# Mutating a minibinder against Deinococcus thioredoxin

Target, thioredoxin from Deinococcus: MTTSARAPRPFLPDLDLSGLVIIDFWAPWCAPCRALTPVLEQFAAIGQVRVVKVNLDEHPELDDVLNIHAIPTLILAQDGIELARQVGALTYPQLQGWVEEHQRAPS

Starting binder, 87 residues: PEEEELELEENPNLYALPEIRELMRRLRRYYRFFEENGDGEAVRFIEYFMEEGLYKVTSFREFKREMREFLEILEREKERVIRELAQ

Predicted structure:
């Protein structure tokens, strides 16, 4: 395993953030977070984007480090590099559109 | 900022973290207090609230209201425990 000089360090180094990933920052007591989970599962089943879930109850200061002020917050990342953020739960069509709009790295 | 806070409170698709973190910090202080003073019933009550009670709410406004009401209950229980220790 070699560190990539082109990618920032993963903020969760035990997670595989290679490729195109949606990172879902959530908490179990958060109702809109729970409502988003089946939407993300349906989207991930297509196989084009992986979903990684980060439970903020298990990482008590991570929201400050990442400047997250509301949950759920989705980060779309390519090889550990953030492409876009979406604050709040989405419907499946909204999620699909968001990913399609942002899946290319900004130049 | 007051308009931004109102929009966050009314948004059904999110919970705003800063206010929740403050409420949770207060809850954890009560948890430690009751744990240190041997009030196992209060400790279990807090655990139930966190694991079951908060899951029943469906909005950020309701979440905050339930948390604040619960913290008021815990404050009264803390005052009772303190009075008993002072005897």
């Amino acid at each position: 395993m070699t560190t990539s000089a082109r990618a920032p360090r993963p903020f969760l180094p035990d997670l595989d953030l290679s490729g195109l990933v949606i990172i879902d920052f959530w908490a179990p007591w958060c109702a809109p977070c729970r409502a988003l989970t089946p939407v993300l599962e349906q989207f991930a089943a297509i196989g084009q984007v992986r979903v990684v879930k980060v439970n903020l109850d298990e990482h008590p200061e991570l929201d400050d480090v990442l400047n997250i002020h509301a949950i759920p917050t989705l980060i779309l990342a390519q090889d550990g590099i953030e492409l876009a953020r979406q604050v709040g739960a989405l419907t499946y069509p909204q999620l699909q559109g968001w990913v399609e709009e942002h899946q290319r790295a900004p130049s | 900022p007051e308009e931004e806070e109102l929009e966050l409170e009314e948004n059904p698709n999110l919970y705003a973290l800063p206010e929740i973190r403050e409420l949770m910090r207060r809850l954890r202080r009560y948890y430690r207090f009751f744990e240190e003073n041997g009030d196992g019933e209060a400790v279990r009550f807090i655990e139930y609230f966190m694991e079951e009670g908060l899951y029943k709410v469906t909005s950020f406004r309701e979440f905050k209201r339930e948390m604040r009401e619960f913290l008021e209950i815990l404050e009264r229980e803390k005052e009772r425990v303190i009075r008993e220790l002072a005897q």

The site centers on the target's W29, beside its C30-A31-P32 stretch. A binder loop carrying N13, L14 and Y15 runs along target residues A70, I71, G88 and A89. The binder's second helix reaches toward target H69 and D63, while its third and fourth helices approach target R34 and W29.

All structures and binding effects here are computed predictions rather than measurements. Each round mutates the current lead, the best binder so far, beginning with the starting design.

## Round 1: L54Y

Q: If you try L54Y, what outcome for binding would you anticipate?

A: A large predicted decline. Binder L54, in the third helix, only grazes target W29, whereas tyrosine packs against it. The added contact doesn't explain the loss, though the larger ring may fit poorly among its neighbors. Leucine stays.

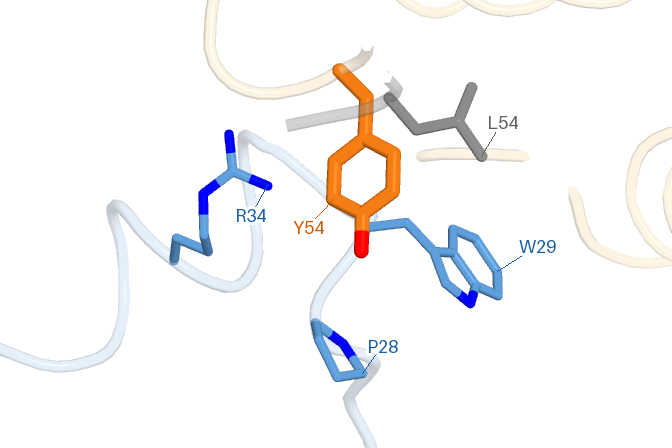
L54Y beside target P28, W29 and R34, with the old side chain gray, the new one orange and target residues blue. These views use one predicted model apiece and draw its polar contacts as dashes; some don't hold up in repeat predictions, and the text doesn't count them.

## Round 2: N13I

Q: Does N13I lose or gain affinity relative to the current lead?

A: It loses a great deal of predicted affinity. The binder's loop residue N13 rests against target G88 and A89, forming a backbone hydrogen bond with A89. With isoleucine, no reliable binding position emerges. A side chain that branches so near the backbone may disfavor the loop shape behind that bond. Asparagine stays.

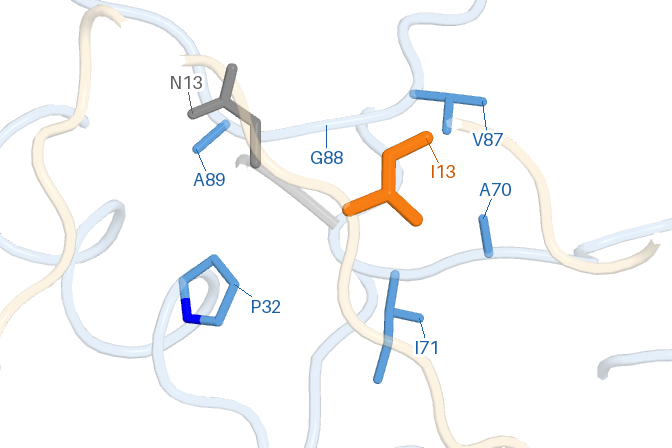
N13I with target P32, V87, G88 and A89.

## Round 3: L14F and Y55R

Q: Do L14F and Y55R damage the interface?

A: No, binding is predicted to hold. In the binder loop, F14 keeps leucine's contact with target A70 and adds V87. In the third helix, R55 still touches target P28 and bonds through its backbone to R34, but loses tyrosine's packing against R34. Binder N13 and V57 gain hydrogen bonds to target A89 and R34, respectively. Gains and losses may cancel, and neither mutation is kept.

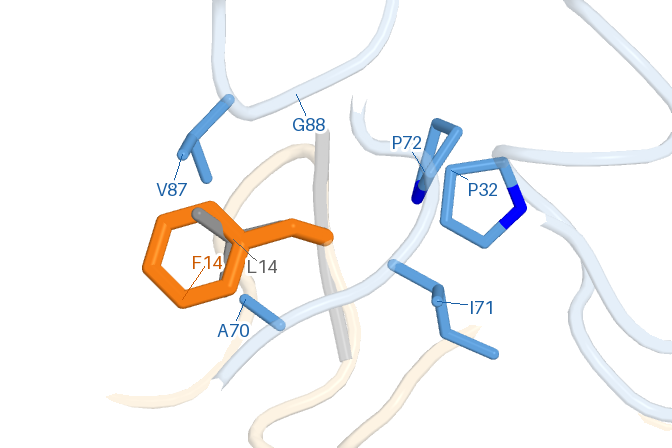
L14F with target A70, V87 and G88.

## Round 4: F63S

Q: What is the verdict on F63S: tighter, looser or the same?

A: Far looser, by prediction. Binder F63, in the fourth helix, lies against target W29, and the serine variant has no dependable docked arrangement. A small polar group probably cannot replace the ring's nonpolar surface, which may also support the binder's fold. Phenylalanine stays.

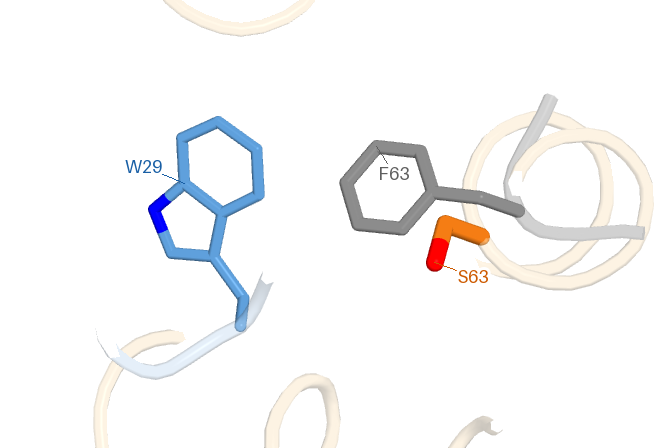
F63S with target W29.

## Round 5: L17M

Q: What would you expect from L17M?

A: A decline in predicted binding. Binder L17, in the second helix, contacts target D63 and I68 through I71, with a backbone hydrogen bond to H69. Methionine retains all this and also reaches target L56, so the contacts don't explain the result. Its more flexible chain may cost more to hold in place. Leucine stays.

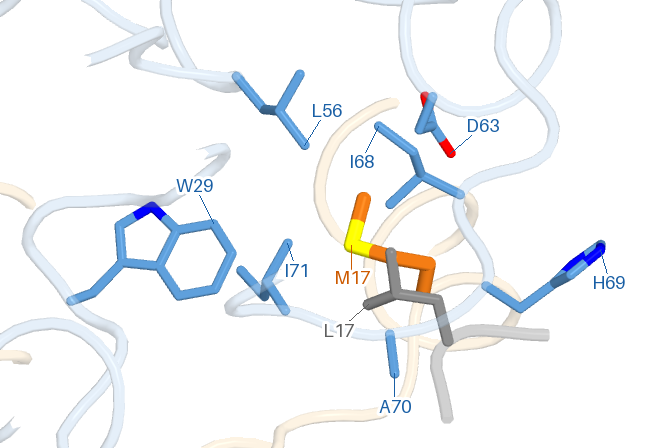
L17M among target L56, D63, H69 and I71.

## Round 6: I20G

Q: Does the I20G variant lose or gain affinity?

A: It gains predicted affinity. Binder I20, in the second helix, leans on target W29, which glycine hardly reaches. Meanwhile binder L17 gives up target A70 for W29 and L56, and binder R21 gains a hydrogen bond to the backbone of target P60.

Glycine usually destabilizes helices, but removing bulk here may let its neighbors settle more closely against the target. The I20G variant becomes the current lead.

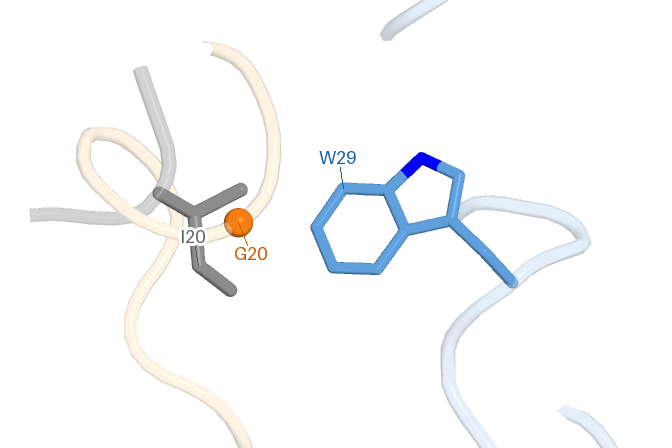
I20G with target W29.

## Round 7: L14N and R21G

Q: Does combining L14N with R21G harm the interface?

A: Yes, predicted binding suffers badly. In the current lead, binder R21 forms a salt bridge with target D63, touches P60 and hydrogen bonds to the backbones of L56, H59 and P60. Glycine loses this network and merely brushes target W29. In the binder loop, L14 now touches target G88, while asparagine meets A70 instead. Losing arginine is a plausible cause, though the pair cannot isolate it. Both are dropped.

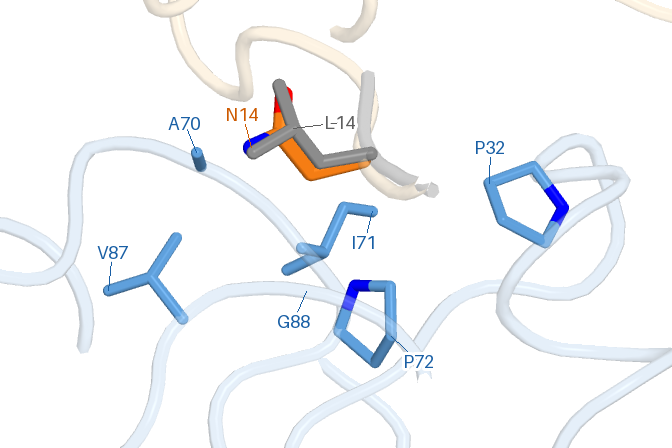
L14N with target A70, V87 and G88.

## Round 8: L14F and R28K

Q: Tighter, looser or the same with L14F and R28K?

A: Much looser, as modelled. Beforehand, binder L14 touches target G88, and binder R28, in the second helix, forms a salt bridge with target D57. The variant cannot be placed with confidence. Lysine preserves the charge, and L14F appears in a tolerated pair in round 3, so the cause is unclear. Neither is kept.

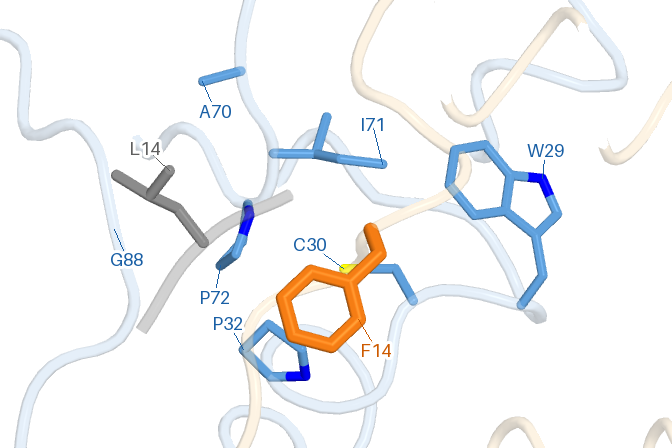
L14F laid onto the earlier design's pose, near target P32, A70 and G88.

## Round 9: L14P and Y15F

Q: What outcome would you anticipate from L14P with Y15F?

A: A steep predicted decline. Binder Y15 covers target W29, C30 and P32 and shares a backbone hydrogen bond with I71, while binder L14 meets target G88. The double mutant finds no convincing position. Proline restricts the loop backbone and phenylalanine removes a hydroxyl, and either could matter. Both are discarded.

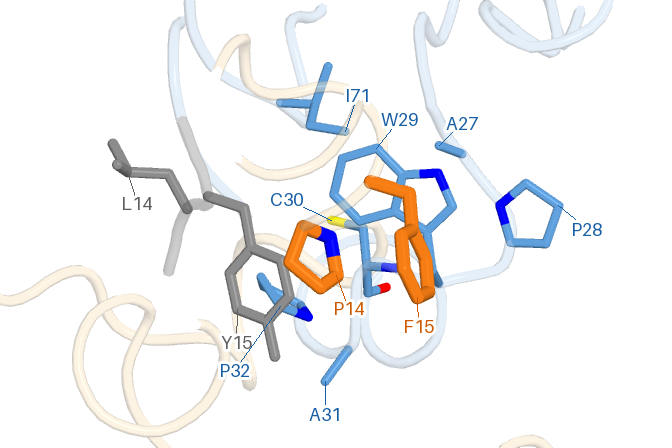
Y15F and L14P laid onto the earlier design's pose, near target W29, C30, P32 and I71.

## Round 10: N13V and F45A

Q: Is affinity lost or gained with N13V and F45A?

A: Predicted affinity falls sharply. Valine only skims the target around G88 and A89, and the backbone bond to A89 disappears, although binder L14 picks up target V87. Like isoleucine, valine branches near the backbone and may distort the loop. Binder position 45, in the third helix, makes no lasting target contact either way, but losing its ring could weaken the fold. Neither mutation is kept.

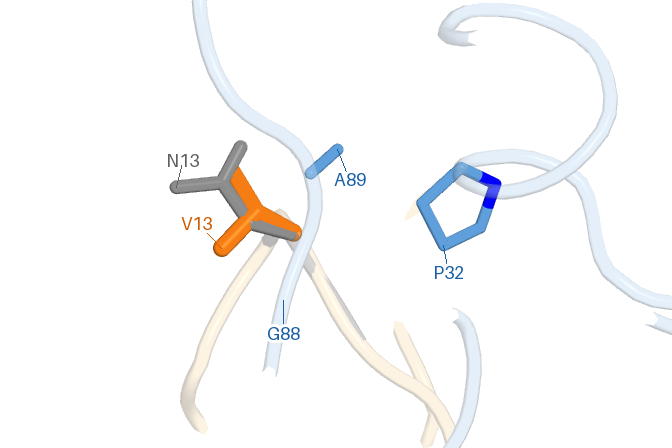
N13V with target P32, G88 and A89.

## Round 11: R21Y and M24F

Q: Do R21Y and M24F damage the interface?

A: Yes, binding is expected to suffer greatly. In the second helix, binder R21 engages target D63 and the nearby backbone, and binder M24 sits against target W29. With both made aromatic, no trustworthy complex emerges. Tyrosine cannot supply the salt bridge, and phenylalanine may crowd the tryptophan, but their effects aren't separated. The current lead stands.

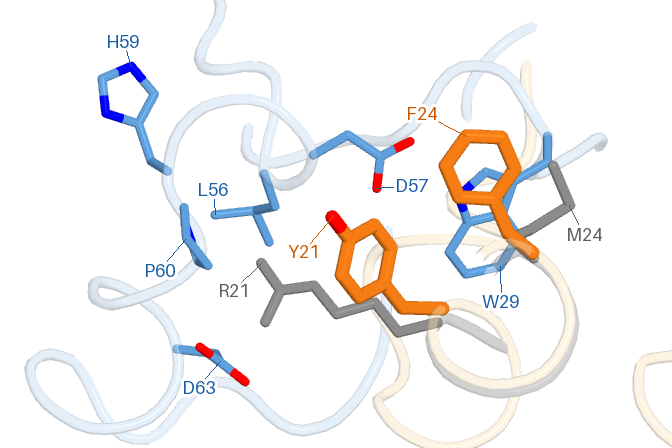
R21Y and M24F laid onto the earlier design's pose, near target W29, P60 and D63.

## Round 12: L14M and P18R

Q: What is the verdict on L14M with P18R: tighter, looser or the same?

A: Tighter, by prediction. Where binder L14 touches only target G88, methionine spans A70, V87 and G88. Binder P18, in the second helix, rests on target H69, whereas arginine finds no steady partner. Binder L17 also loses its packing with target I68 and H69, and binder R21 its bond to target P60.

Methionine's flexible chain may suit this nonpolar patch, and replacing proline may relax the helix, so neither gets sole credit. Both join I20G in the current lead.

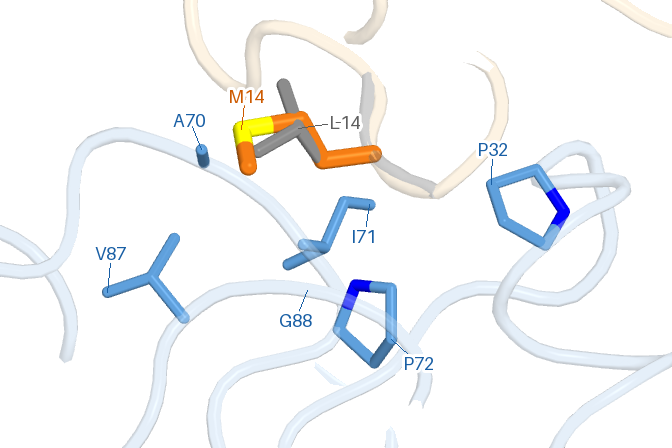
L14M with target A70, V87 and G88.

## Round 13: L17K

Q: If you try L17K, what happens to binding?

A: A large predicted decline. Binder L17 now contacts target W29, L56, D63 and I71. Lysine adds a salt bridge to D63 but loses W29, and binder R21 loses its bond to the backbone of target L56. The new ion pair probably fails to repay the cost of putting a charge among nonpolar groups. Leucine stays.

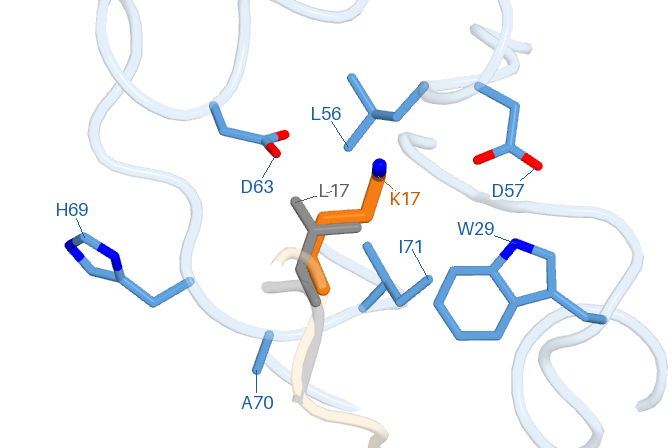
L17K among target W29, L56, D63 and I71.

## Round 14: L17T

Q: Does L17T lose or gain affinity?

A: It loses predicted affinity. Threonine adds hydrogen bonds to the backbones of target H69 and A70, but gives up leucine's contacts with target W29, L56 and I71. Filling this nonpolar space seems worth more than the extra polar bonds. Leucine stays again.

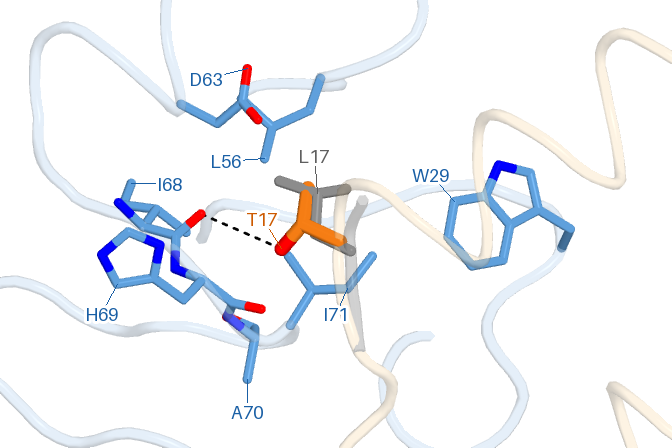
L17T among target W29, H69, A70 and I71.

## Round 15: P12D and L17F

Q: Does pairing P12D with L17F hurt the interface?

A: No, modelled binding holds. Binder loop position 12 scarcely reaches target P32 as either residue. F17 preserves leucine's contacts, suggesting room for a ring. Binder R18 gains a salt bridge with target D63, and binder N13 and Y55 gain hydrogen bonds to target A89 and R34, while binder R21 loses its bond to target L56. With no clear net benefit, neither mutation is kept.

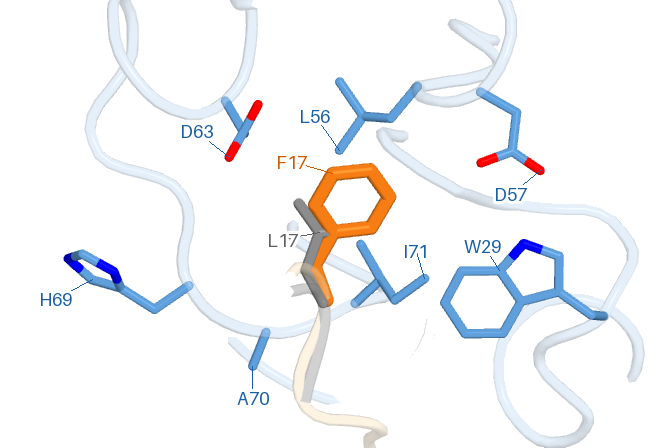
L17F among target W29, L56, D63 and I71.

## Round 16: R28Y

Q: Tighter, looser or the same with R28Y?

A: About the same, as computed. Binder R28 loses its salt bridge with target D57, which tyrosine only brushes. That bridge may contribute little, as is common when water competes for the charges. Arginine stays.

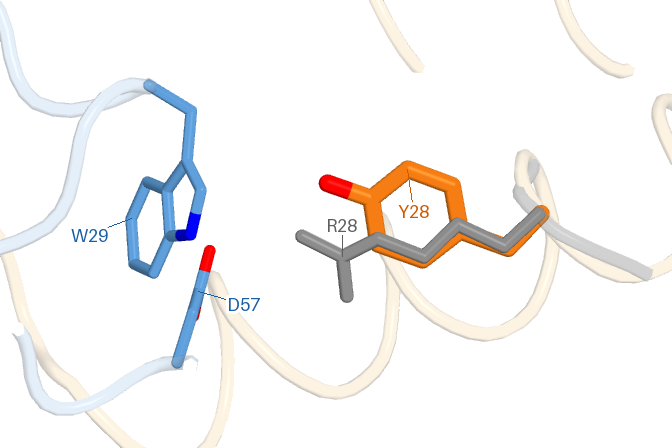
R28Y with target W29 and D57.

## Round 17: G40E

Q: What would you anticipate from G40E?

A: Essentially no predicted change. Binder position 40, in the third helix, has no persistent target contact as glycine or glutamate, so the new charge probably has little to act on. The mutation is not kept.

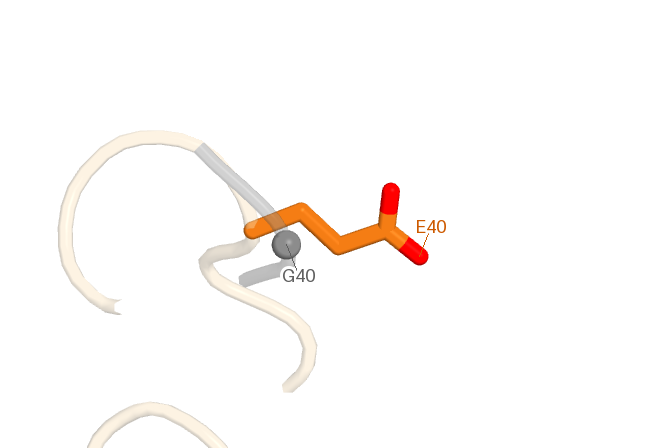
G40E, with no target residue close enough to be drawn.

## The final design

The best design carries L14M, P18R and I20G. It is predicted to bind far better than the start, with a confidently modelled interface.

Final binder: PEEEELELEENPNMYALREGRELMRRLRRYYRFFEENGDGEAVRFIEYFMEEGLYKVTSFREFKREMREFLEILEREKERVIRELAQ

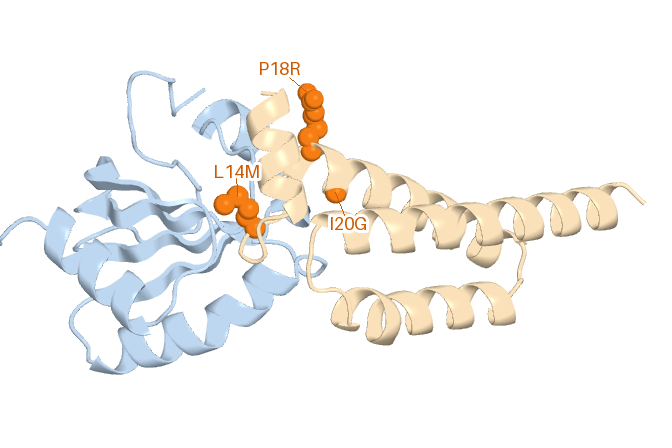
The whole final complex, with the target pale blue, the binder pale orange and the side chains that differ from the start as orange spheres.

## What this target wants from a binder

The predictions favor backbone pairing, with binder N13, Y15 and L17 bonded to target A89, I71 and H69, respectively. Along this binder stretch, they favor asparagine at 13, tyrosine at 15 and methionine at 14, the last tested only alongside P18R. Position 17 prefers a nonpolar side chain of suitable shape: leucine fares well and phenylalanine is tolerated alongside P12D, while methionine, threonine and especially lysine fall short.

Around target W29, the favored design places binder Y15, L17, M24 and F63, yet more bulk is not always rewarded: glycine beats isoleucine at 20, and leucine beats tyrosine at 54. Binder R21 appears to be the main polar anchor, reaching target D63 and the L56 backbone, although it is only ever mutated in pairs. Binder R28's salt bridge looks dispensable.

The predictions argue against branching near the backbone at binder position 13, a positive charge at 17, losing arginine at 21 and a small polar residue at 63.